Our target was the AP2 domain-containing protein from Hylemonella gracilis, and what we modelled may be only one domain of it. AP2 domains are best known as DNA-binding folds.

The target sequence, numbered from its first residue: MNIHLENAFPVGKYLVSPLTRQTESGRYTAHVSIRSGRGQATHDRVLGFFPEFGTRESALQYAAVEGQRWLSQRHCNA

The site combined one face of a helix, with Y62, E66, R69, W70, Q73 and R74, and neighbouring strands, with H31 and the run from H43 to F49. Loop residues F50, P51, C76 and N77 completed it. So a binder met exposed aromatic rings, several arginines and one prominent acid, E66.

The binder was an antibody Fv, a heavy chain (HC) and a light chain (LC), each numbered sequentially rather than by an antibody scheme.

The starting binder, which was the first parent sequence: VH: EVKLVESGGDLVKPGGSLKLSCAASGFTFSDYHMSWVRQTPDKRLEWVATILRDGSGSYYPDSVKGRFTISRDNAKNTLYLQIDSLKSEDTAIYFCARGFGSVYFDYWGQGTSVTVSS VL: DIVMTQSPATLSVTPGDRVSLSCRASQTIKDNLHWYQQKSHESPRLLIKFADELESGIPSRFSGSGSGSDFTLSINSVEPEDVGVYYCQNRYDGSVTFGGGTKLEIK

Predicted complex (target, then binder):
């Protein structure tokens, strides 16, 4: 399953899982699942991004980078 | 401190054009996606454009697509909105907004007023 | 596009009241719902992100709840400075959309 172990990677206490879906036009969307906690106390958040891509791999790479940035910016206070 | 200052709003006639600017300071501008959100006279908020942090992609709702062009100059910490073929329904206060991960807007400028009138 | 519907359009209250403002999405957006406050002659200010996460610097009398398609902003004891218009916003997929706003005023 794409949001579990095959594409997932840890960032601190979060598990970041890039996701993609092929659109009707044949392009690929970029989403990322960000999961925290353990067992029944887990929180799962899915974010969608504006760009679409010509390949599955490009969409997943974009989602991975943006997911890491989102976590970094979310915790970065001035 | 994060600061966003819009300018360039004016009274224009239908069919005209206008370019808005937003000067950004207090943060690393090139790390953030930026957006324009307008507020119409009835107080409704409408998103009108987003540009990715590196300028590689720009996105619009159907209502303004083809007439509005968002751009940015990361060397000058400035965001722009070119508005062409202006219509009366484009009358609004235009806010510059910093996008957090393309999800929500954590900082907004004061707005610049655009009025489209015959 | 996802339509965001806020109710009521106007809410008149007495200081100290507990109030709730409703926001409904036309389809599930999970917790991708954010709340803004706009006071007279000011720009919007982010209050709550992801349905229930209070933005830094926002008073604790504000809280949010909900997921899926039904969301609530609550103020547990309204103060006079809370007068303004409250907007919900989503960007789960596709476009960014805002609700029509709820005006909060003091009797």
């Amino acid at each position: 399953m794409n949001i579990h172990l095959e594409n997932a990677f840890p960032v601190g206490k979060y598990l970041v899982s890039p996701l993609t879906r092929q659109t009707e036009s044949g392009r690929y969307t970029a989403h990322v699942s960000i999961r925290s906690g353990r067992g029944q106390a887990t929180h799962d958040r899915v974010l969608g991004f504006f760009p679409e891509f010509g390949t599955r791999e490009s969409a997943l790479q974009y989602a991975a980078v943006e997911g890491q940035r989102w976590l970094s910016q979310r915790h970065c206070n001035a | 401190e994060v600061k966003l200052v819009e300018s360039g709003g004016d009274l224009v006639k239908p069919g005209g054009s206008l370019k808005l600017s937003c000067a950004a300071s207090g943060f690393t501008f090139s790390d953030y996606h930026m957006s324009w959100v307008r507020q119409t006279p009835d107080k409704r908020l409408e998103w009108v454009a987003t540009i990715l942090r590196d300028g590689s992609g720009s996105y619009y709702p159907d209502s303004v697509k083809g007439r509005f062009t968002i751009s940015r100059d990361n060397a000058k910490n400035t965001l722009y909105l070119q508005i062409d073929s202006l219509k009366s329904e484009d009358t609004a206060i235009y806010f510059c907004a910093r996008g957090f991960g393309s999800v929500y807007f954590d900082y907004w400028g004061q707005g610049t007023s655009v009025t489209v009138s015959s | 596009d996802i339509v965001m519907t806020q109710s009521p359009a106007t809410l008149s209250v007495t200081p100290g009241d507990r109030v709730s403002l409703s926001c409904r999405a036309s389809q599930t957006i999970k917790d991708n719902l954010h709340w803004y406050q706009q006071k007279s002659h000011e720009s919007p200010r982010l209050l709550i992100k992801f349905a229930d996460e209070l933005e830094s610097g926002i008073p604790s009398r504000f809280s949010g709840s909900g997921s899926g398609s039904d969301f609530t902003l609550s103020i547990n004891s309204v103060e006079p400075e809370d007068v303004g218009v409250y907007y919900c916003q989503n960007r789960y997929d596709g476009s960014v959309t805002f609700g029509g706003g709820t005006k909060l005023e003091i009797k």

Every structure and every outcome here was computed, and nothing was tested at the bench. Each mutant was compared with the parent sequence of its moment, meaning the best design so far.

## HC F100I

The first substitution was HC F100I, in CDR-H3. The binder bearing it was predicted to engage the target about as tightly as the parent sequence did, so the parent stayed. The original phenylalanine packed against target W70, Q73 and R74, whereas isoleucine kept only W70. New polar contacts appeared elsewhere, including HC H33 with target E66 and LC D52 with target R45. These may have offset the smaller side chain's lost packing.

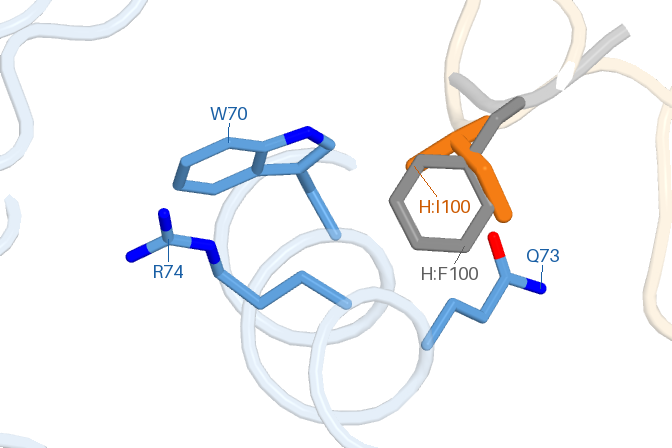
HC F100I beside target W70, Q73 and R74, with the old side chain in gray, the new one in orange and the target's residues in blue. Dashes in these pictures mark polar contacts in a single prediction; some don't hold up in repeat predictions, and the text doesn't count them.

## LC K30Q + LC F50D

The next mutant joined LC K30Q, in CDR-L1, to LC F50D, in CDR-L2. Per the model, binding relative to the parent sequence moved sharply downward, and the pair was dropped. LC K30 had made only slight contact with target V46, but LC F50 had packed on target R45, L47 and W70. Neither new residue could be placed reliably. A small charged aspartate is a poor replacement for an aromatic ring against L47 and W70, which probably contributed, though the pair was never separated.

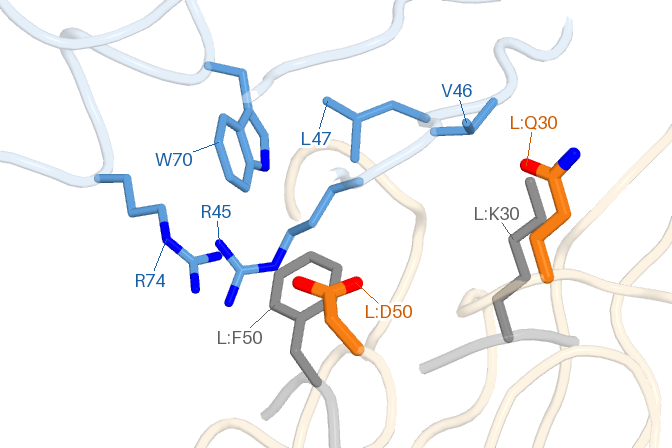
LC K30Q and LC F50D near target R45, V46, L47, W70 and R74.

## LC K30D + LC D31R

This mutant changed two neighbours in CDR-L1, LC K30D and LC D31R. Predicted affinity went up plainly, and the double mutant became the new parent sequence. LC D31 had formed a salt bridge with target R45, and that was lost. The new LC R31 lay only lightly against target H43 and D44, while LC D30 had no lasting contact. In CDR-L3, LC Y92 and LC D93 each gained a hydrogen bond to target H31. An arginine near acidic D44 may suit the charge there, but the two substitutions can't be credited separately.

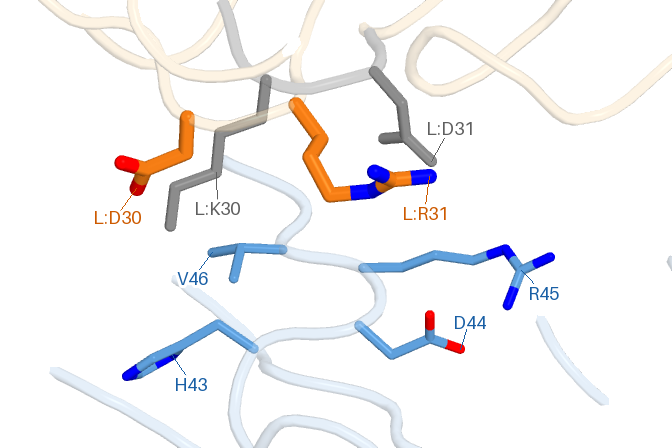
LC K30D and LC D31R near target H43, D44, R45 and V46.

## HC Y59L + LC D93Y

Here HC Y59L, in CDR-H2, was combined with LC D93Y, in CDR-L3. The mutant was a far weaker predicted hit than the parent sequence, which was kept. HC Y59 had packed on target F50 and P51, and LC D93 had paired with target R21 and hydrogen-bonded to H31. Neither replacement settled into a dependable position. The mutant gave up an aromatic ring on one chain and a negative charge on the other, and either loss could have mattered.

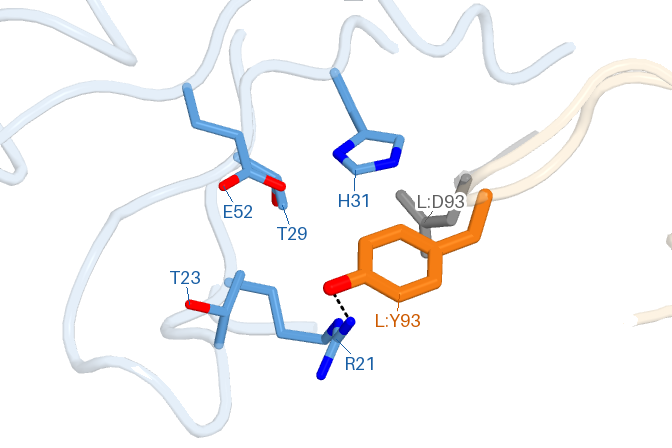
LC D93Y, one of this mutant's two substitutions, near target R21, T23, T29, H31 and E52.

## HC F100M

We returned to CDR-H3 with HC F100M. It appeared, by prediction, to improve binding to the target plainly, and it became part of the parent sequence. HC F100 had been packing on target W70 and Q73; HC M100 packed on both and also on R74. Methionine's long, flexible, unbranched side chain may fit this mixed surface better than a rigid ring, and isoleucine, which is shorter and branched, had brought no such gain.

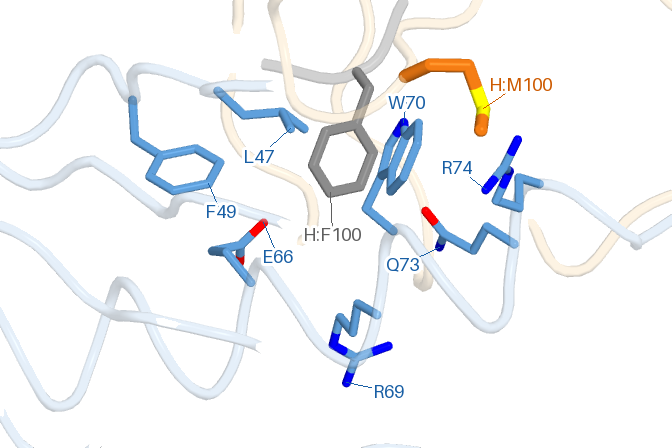
HC F100M near target L47, F49, E66, R69, W70, Q73 and R74.

## LC F50L + LC G94P

The next pair was LC F50L, in CDR-L2, with LC G94P, in CDR-L3. The binder carrying both was predicted to engage the target far less tightly than the parent sequence did, and it was set aside. LC L50 still packed on target R45 and W70 but lost L47. LC G94 had only grazed target F50, and LC P94 held no lasting contact. HC M100 also lost its packing on W70, and LC D93 its salt bridge with R21. Leucine is greasy but not aromatic, which may be part of the problem; proline's rigidity may be another.

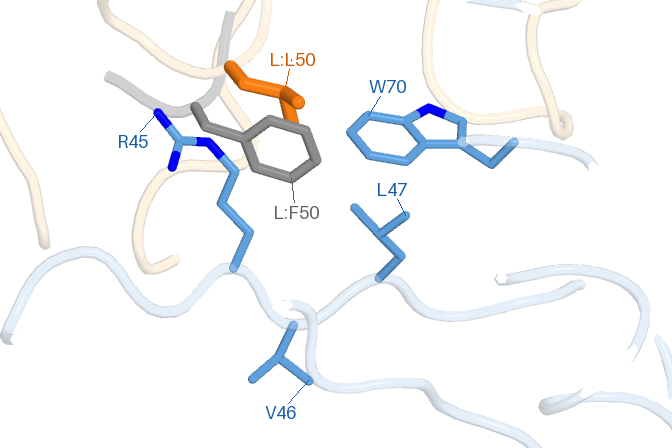
LC F50L, one of this mutant's two substitutions, near target R45, V46, L47 and W70.

## HC D31T

HC D31T, in CDR-H1, came next. Per the model, binding relative to the parent sequence moved neither up nor down to any real degree, so the parent stood. HC D31 had made a salt bridge with target R69, and its backbone had hydrogen-bonded to Q73. Uncharged threonine lost the salt bridge but kept the backbone bond. The surviving bond may help explain why the change was tolerated.

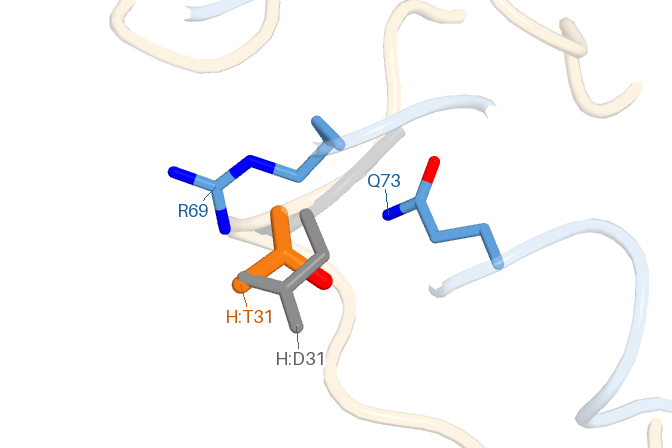
HC D31T near target R69 and Q73.

## HC Y104R

In this mutant the substitution was HC Y104R, in CDR-H3. Predicted affinity went down by a large margin, and the parent sequence was retained. HC Y104 had hydrogen-bonded to target W70, whereas the arginine had no trustworthy placement. A positive charge probably sat badly in a region already holding arginines R69 and R74.

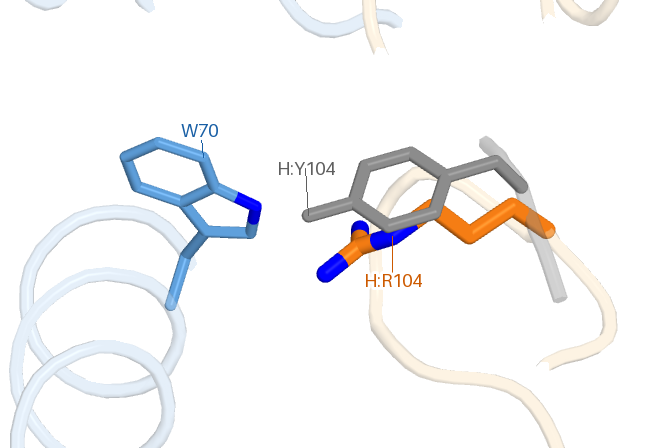
HC Y104R beside target W70.

## LC Y92W

LC Y92W replaced one aromatic residue of CDR-L3 with another. It was a hit comparable to the parent sequence, as predicted, and was not carried forward. LC Y92 had lightly touched target H31 and G48, while the larger tryptophan packed on H31 and V46. Both are broad aromatic side chains, which may be why the swap was close to neutral.

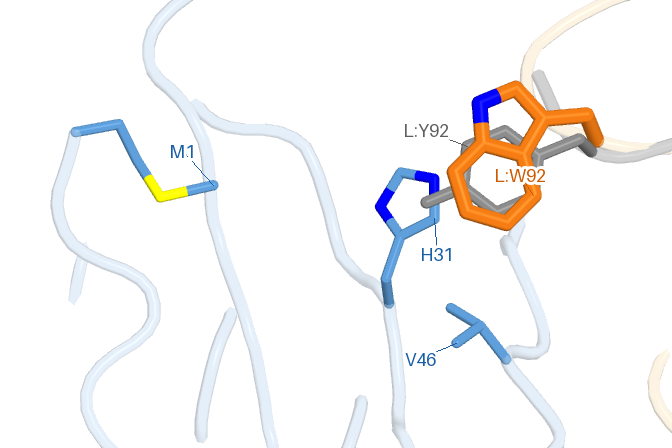
LC Y92W near target M1, H31 and V46.

## HC D31E

HC D31E revisited CDR-H1, this time keeping the negative charge. It appeared to have no real effect on predicted binding, and the parent sequence stayed. The modelled salt bridge with target R69 disappeared even so, while the backbone hydrogen bond to Q73 remained. With threonine also neutral here, that salt bridge seems dispensable in the predictions.

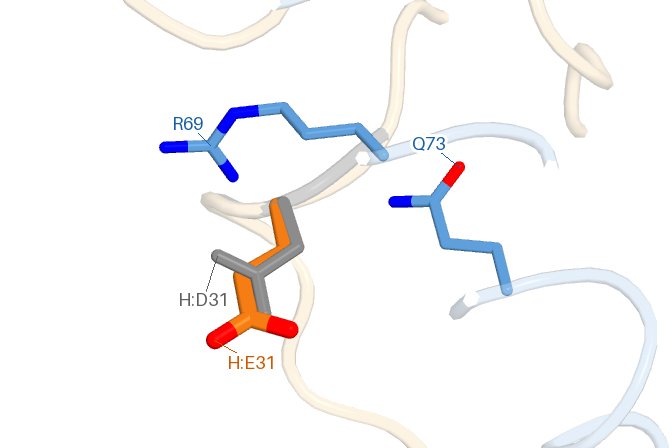
HC D31E near target R69 and Q73.

## HC V103L

HC V103L made a small aliphatic side chain in CDR-H3 slightly larger. The binder bearing it was predicted to engage the target about as tightly as the parent sequence did, and the parent was kept. HC V103 had packed on target L47, and HC L103 packed on F50 instead. HC S102 moved the other way, from F50 to L47, and gained a hydrogen bond to the backbone of G48. HC M100 lost its packing on W70. The gains and losses may simply have balanced.

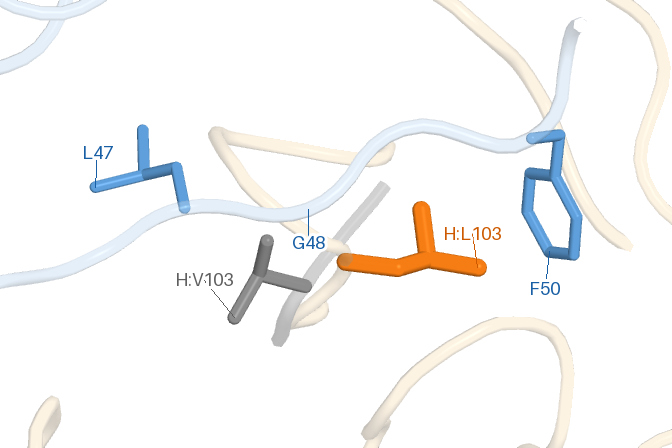
HC V103L near target L47, G48 and F50.

## HC R98Y

HC R98Y lay at the start of CDR-H3. Per the model, binding relative to the parent sequence moved plainly downward, so the substitution was dropped. HC R98 had made only marginal contact with target N77, and the tyrosine made none that lasted. Yet HC H33 lost its hydrogen bond to target E66, and packing on P51 and F50 was rearranged. The direct contacts don't explain the result; an indirect effect on the loop is possible.

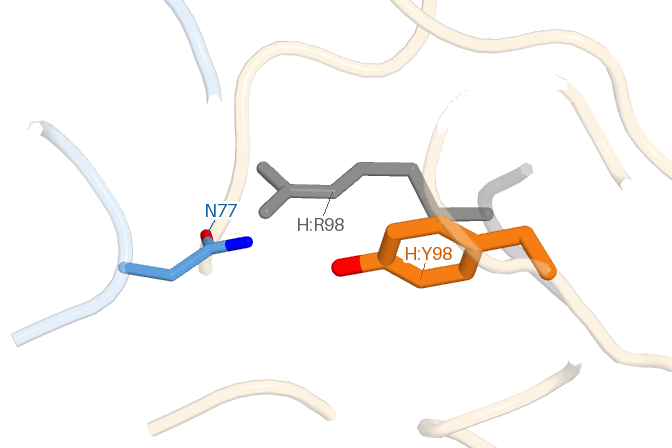
HC R98Y near target N77.

## HC R53Y + LC G94S

This mutant paired HC R53Y, in CDR-H2, with LC G94S, in CDR-L3. Predicted affinity went down plainly, and the parent sequence stayed. HC R53 had formed a salt bridge with target E66 and packed on R69, despite the like charges there. HC Y53 kept the packing but lost the salt bridge. LC S94 grazed F50 much as glycine had. The lost charge pairing is a plausible cause, but the substitutions weren't tested apart.

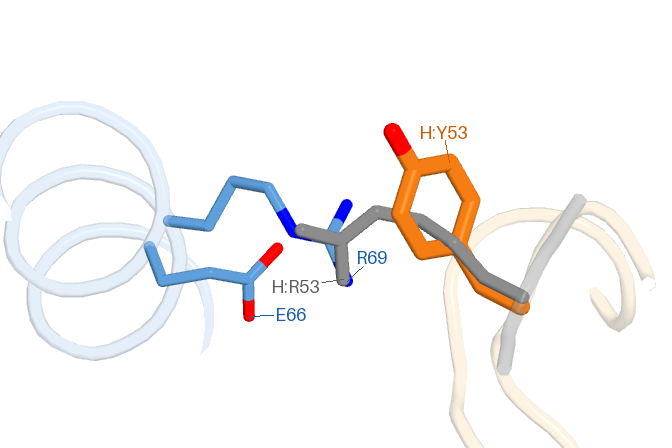
HC R53Y, one of this mutant's two substitutions, near target E66 and R69.

## HC Y59S

HC Y59S tested this CDR-H2 position on its own. The mutant was a far weaker predicted hit than the parent sequence, and it was discarded. HC Y59 had packed on target F50, while the serine could not be placed with confidence. Serine is small and polar, so it offers F50 little to pack against.

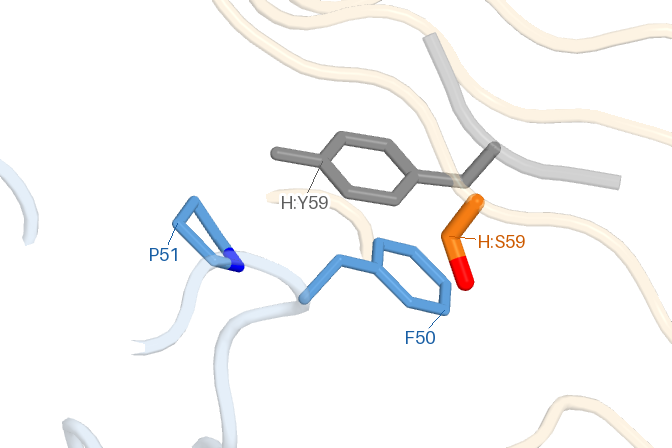
HC Y59S near target F50 and P51.

## HC Y104M

HC Y104M came back to the position where arginine had been tried. It appeared to leave predicted binding essentially unchanged, and the parent sequence was kept. The hydrogen bond to target W70 was gone, and methionine made no lasting contact. HC H33 also lost its bond to E66, and LC E53 its salt bridge with R74. An uncharged side chain seems acceptable here even without that bond to W70.

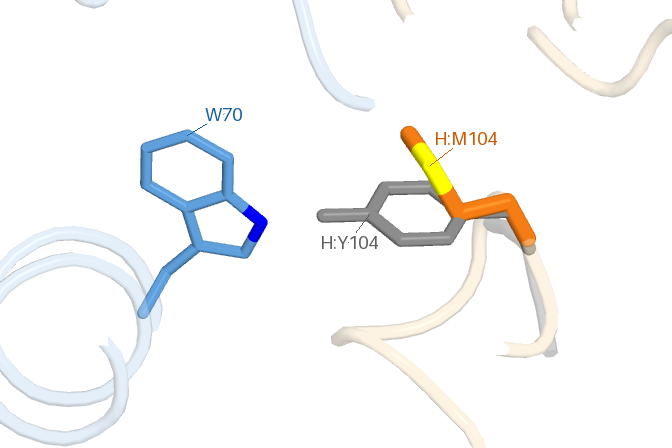
HC Y104M beside target W70.

## LC V96Y

The last mutant carried LC V96Y, in CDR-L3. It was predicted to engage the target plainly more tightly than the parent sequence did, and it was carried forward. LC V96 had barely reached target F50, whereas LC Y96 packed against it. Some contacts went, including HC S102 with F50 and LC E53 with R74. A larger aromatic surface against F50 may have outweighed them.

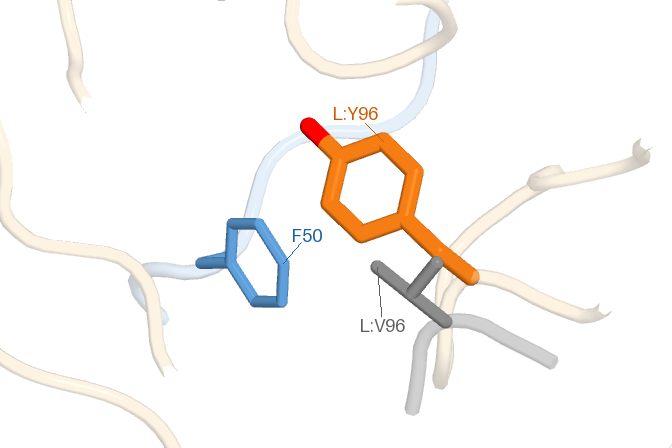
LC V96Y beside target F50.

## Where the design ended up

The overall best design was this last mutant, carrying LC K30D, LC D31R, HC F100M and LC V96Y. It was predicted to be far better than the starting binder.

The final sequence: VH: EVKLVESGGDLVKPGGSLKLSCAASGFTFSDYHMSWVRQTPDKRLEWVATILRDGSGSYYPDSVKGRFTISRDNAKNTLYLQIDSLKSEDTAIYFCARGMGSVYFDYWGQGTSVTVSS VL: DIVMTQSPATLSVTPGDRVSLSCRASQTIDRNLHWYQQKSHESPRLLIKFADELESGIPSRFSGSGSGSDFTLSINSVEPEDVGVYYCQNRYDGSYTFGGGTKLEIK

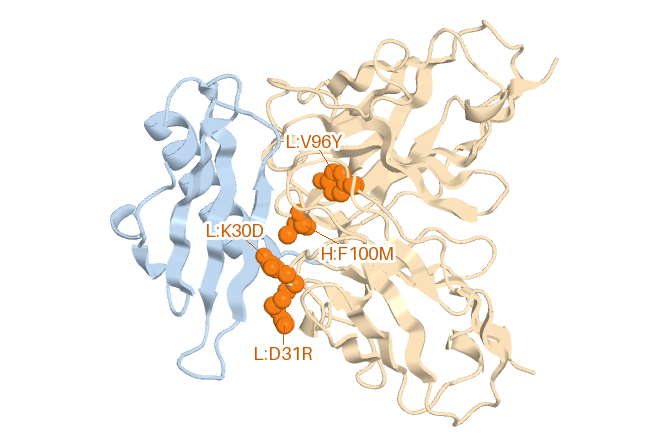
The whole final complex, with the target in pale blue, the binder in pale orange and the side chains that differ from the start as orange spheres.

## What this target wants from a binder

The predictions favored aromatic side chains around target F50. HC Y59 was the clearest case: serine alone was very costly, and leucine failed too, though alongside another change. LC Y96 added to that packing. LC F50, which covered target L47 and W70, also looked worth keeping aromatic, but both of its replacements came with a partner.

Over target W70, Q73 and R74, the predictions favored methionine at HC 100, with phenylalanine and isoleucine workable. HC 104 tolerated tyrosine or methionine but not arginine. HC 103 accepted either valine or leucine, and LC 92 either tyrosine or tryptophan.

As for charge, an arginine at HC 53 facing target E66 looked valuable, with the doubt that its one replacement was paired. HC R98 was also best left alone, for reasons the contacts don't show. HC 31 was forgiving. In CDR-L1, aspartate at LC 30 with arginine at LC 31 was favored as a pair only.

What to avoid, then, is shrinking the aromatic residue at HC 59, placing a positive charge at HC 104, and assuming that every modelled salt bridge matters.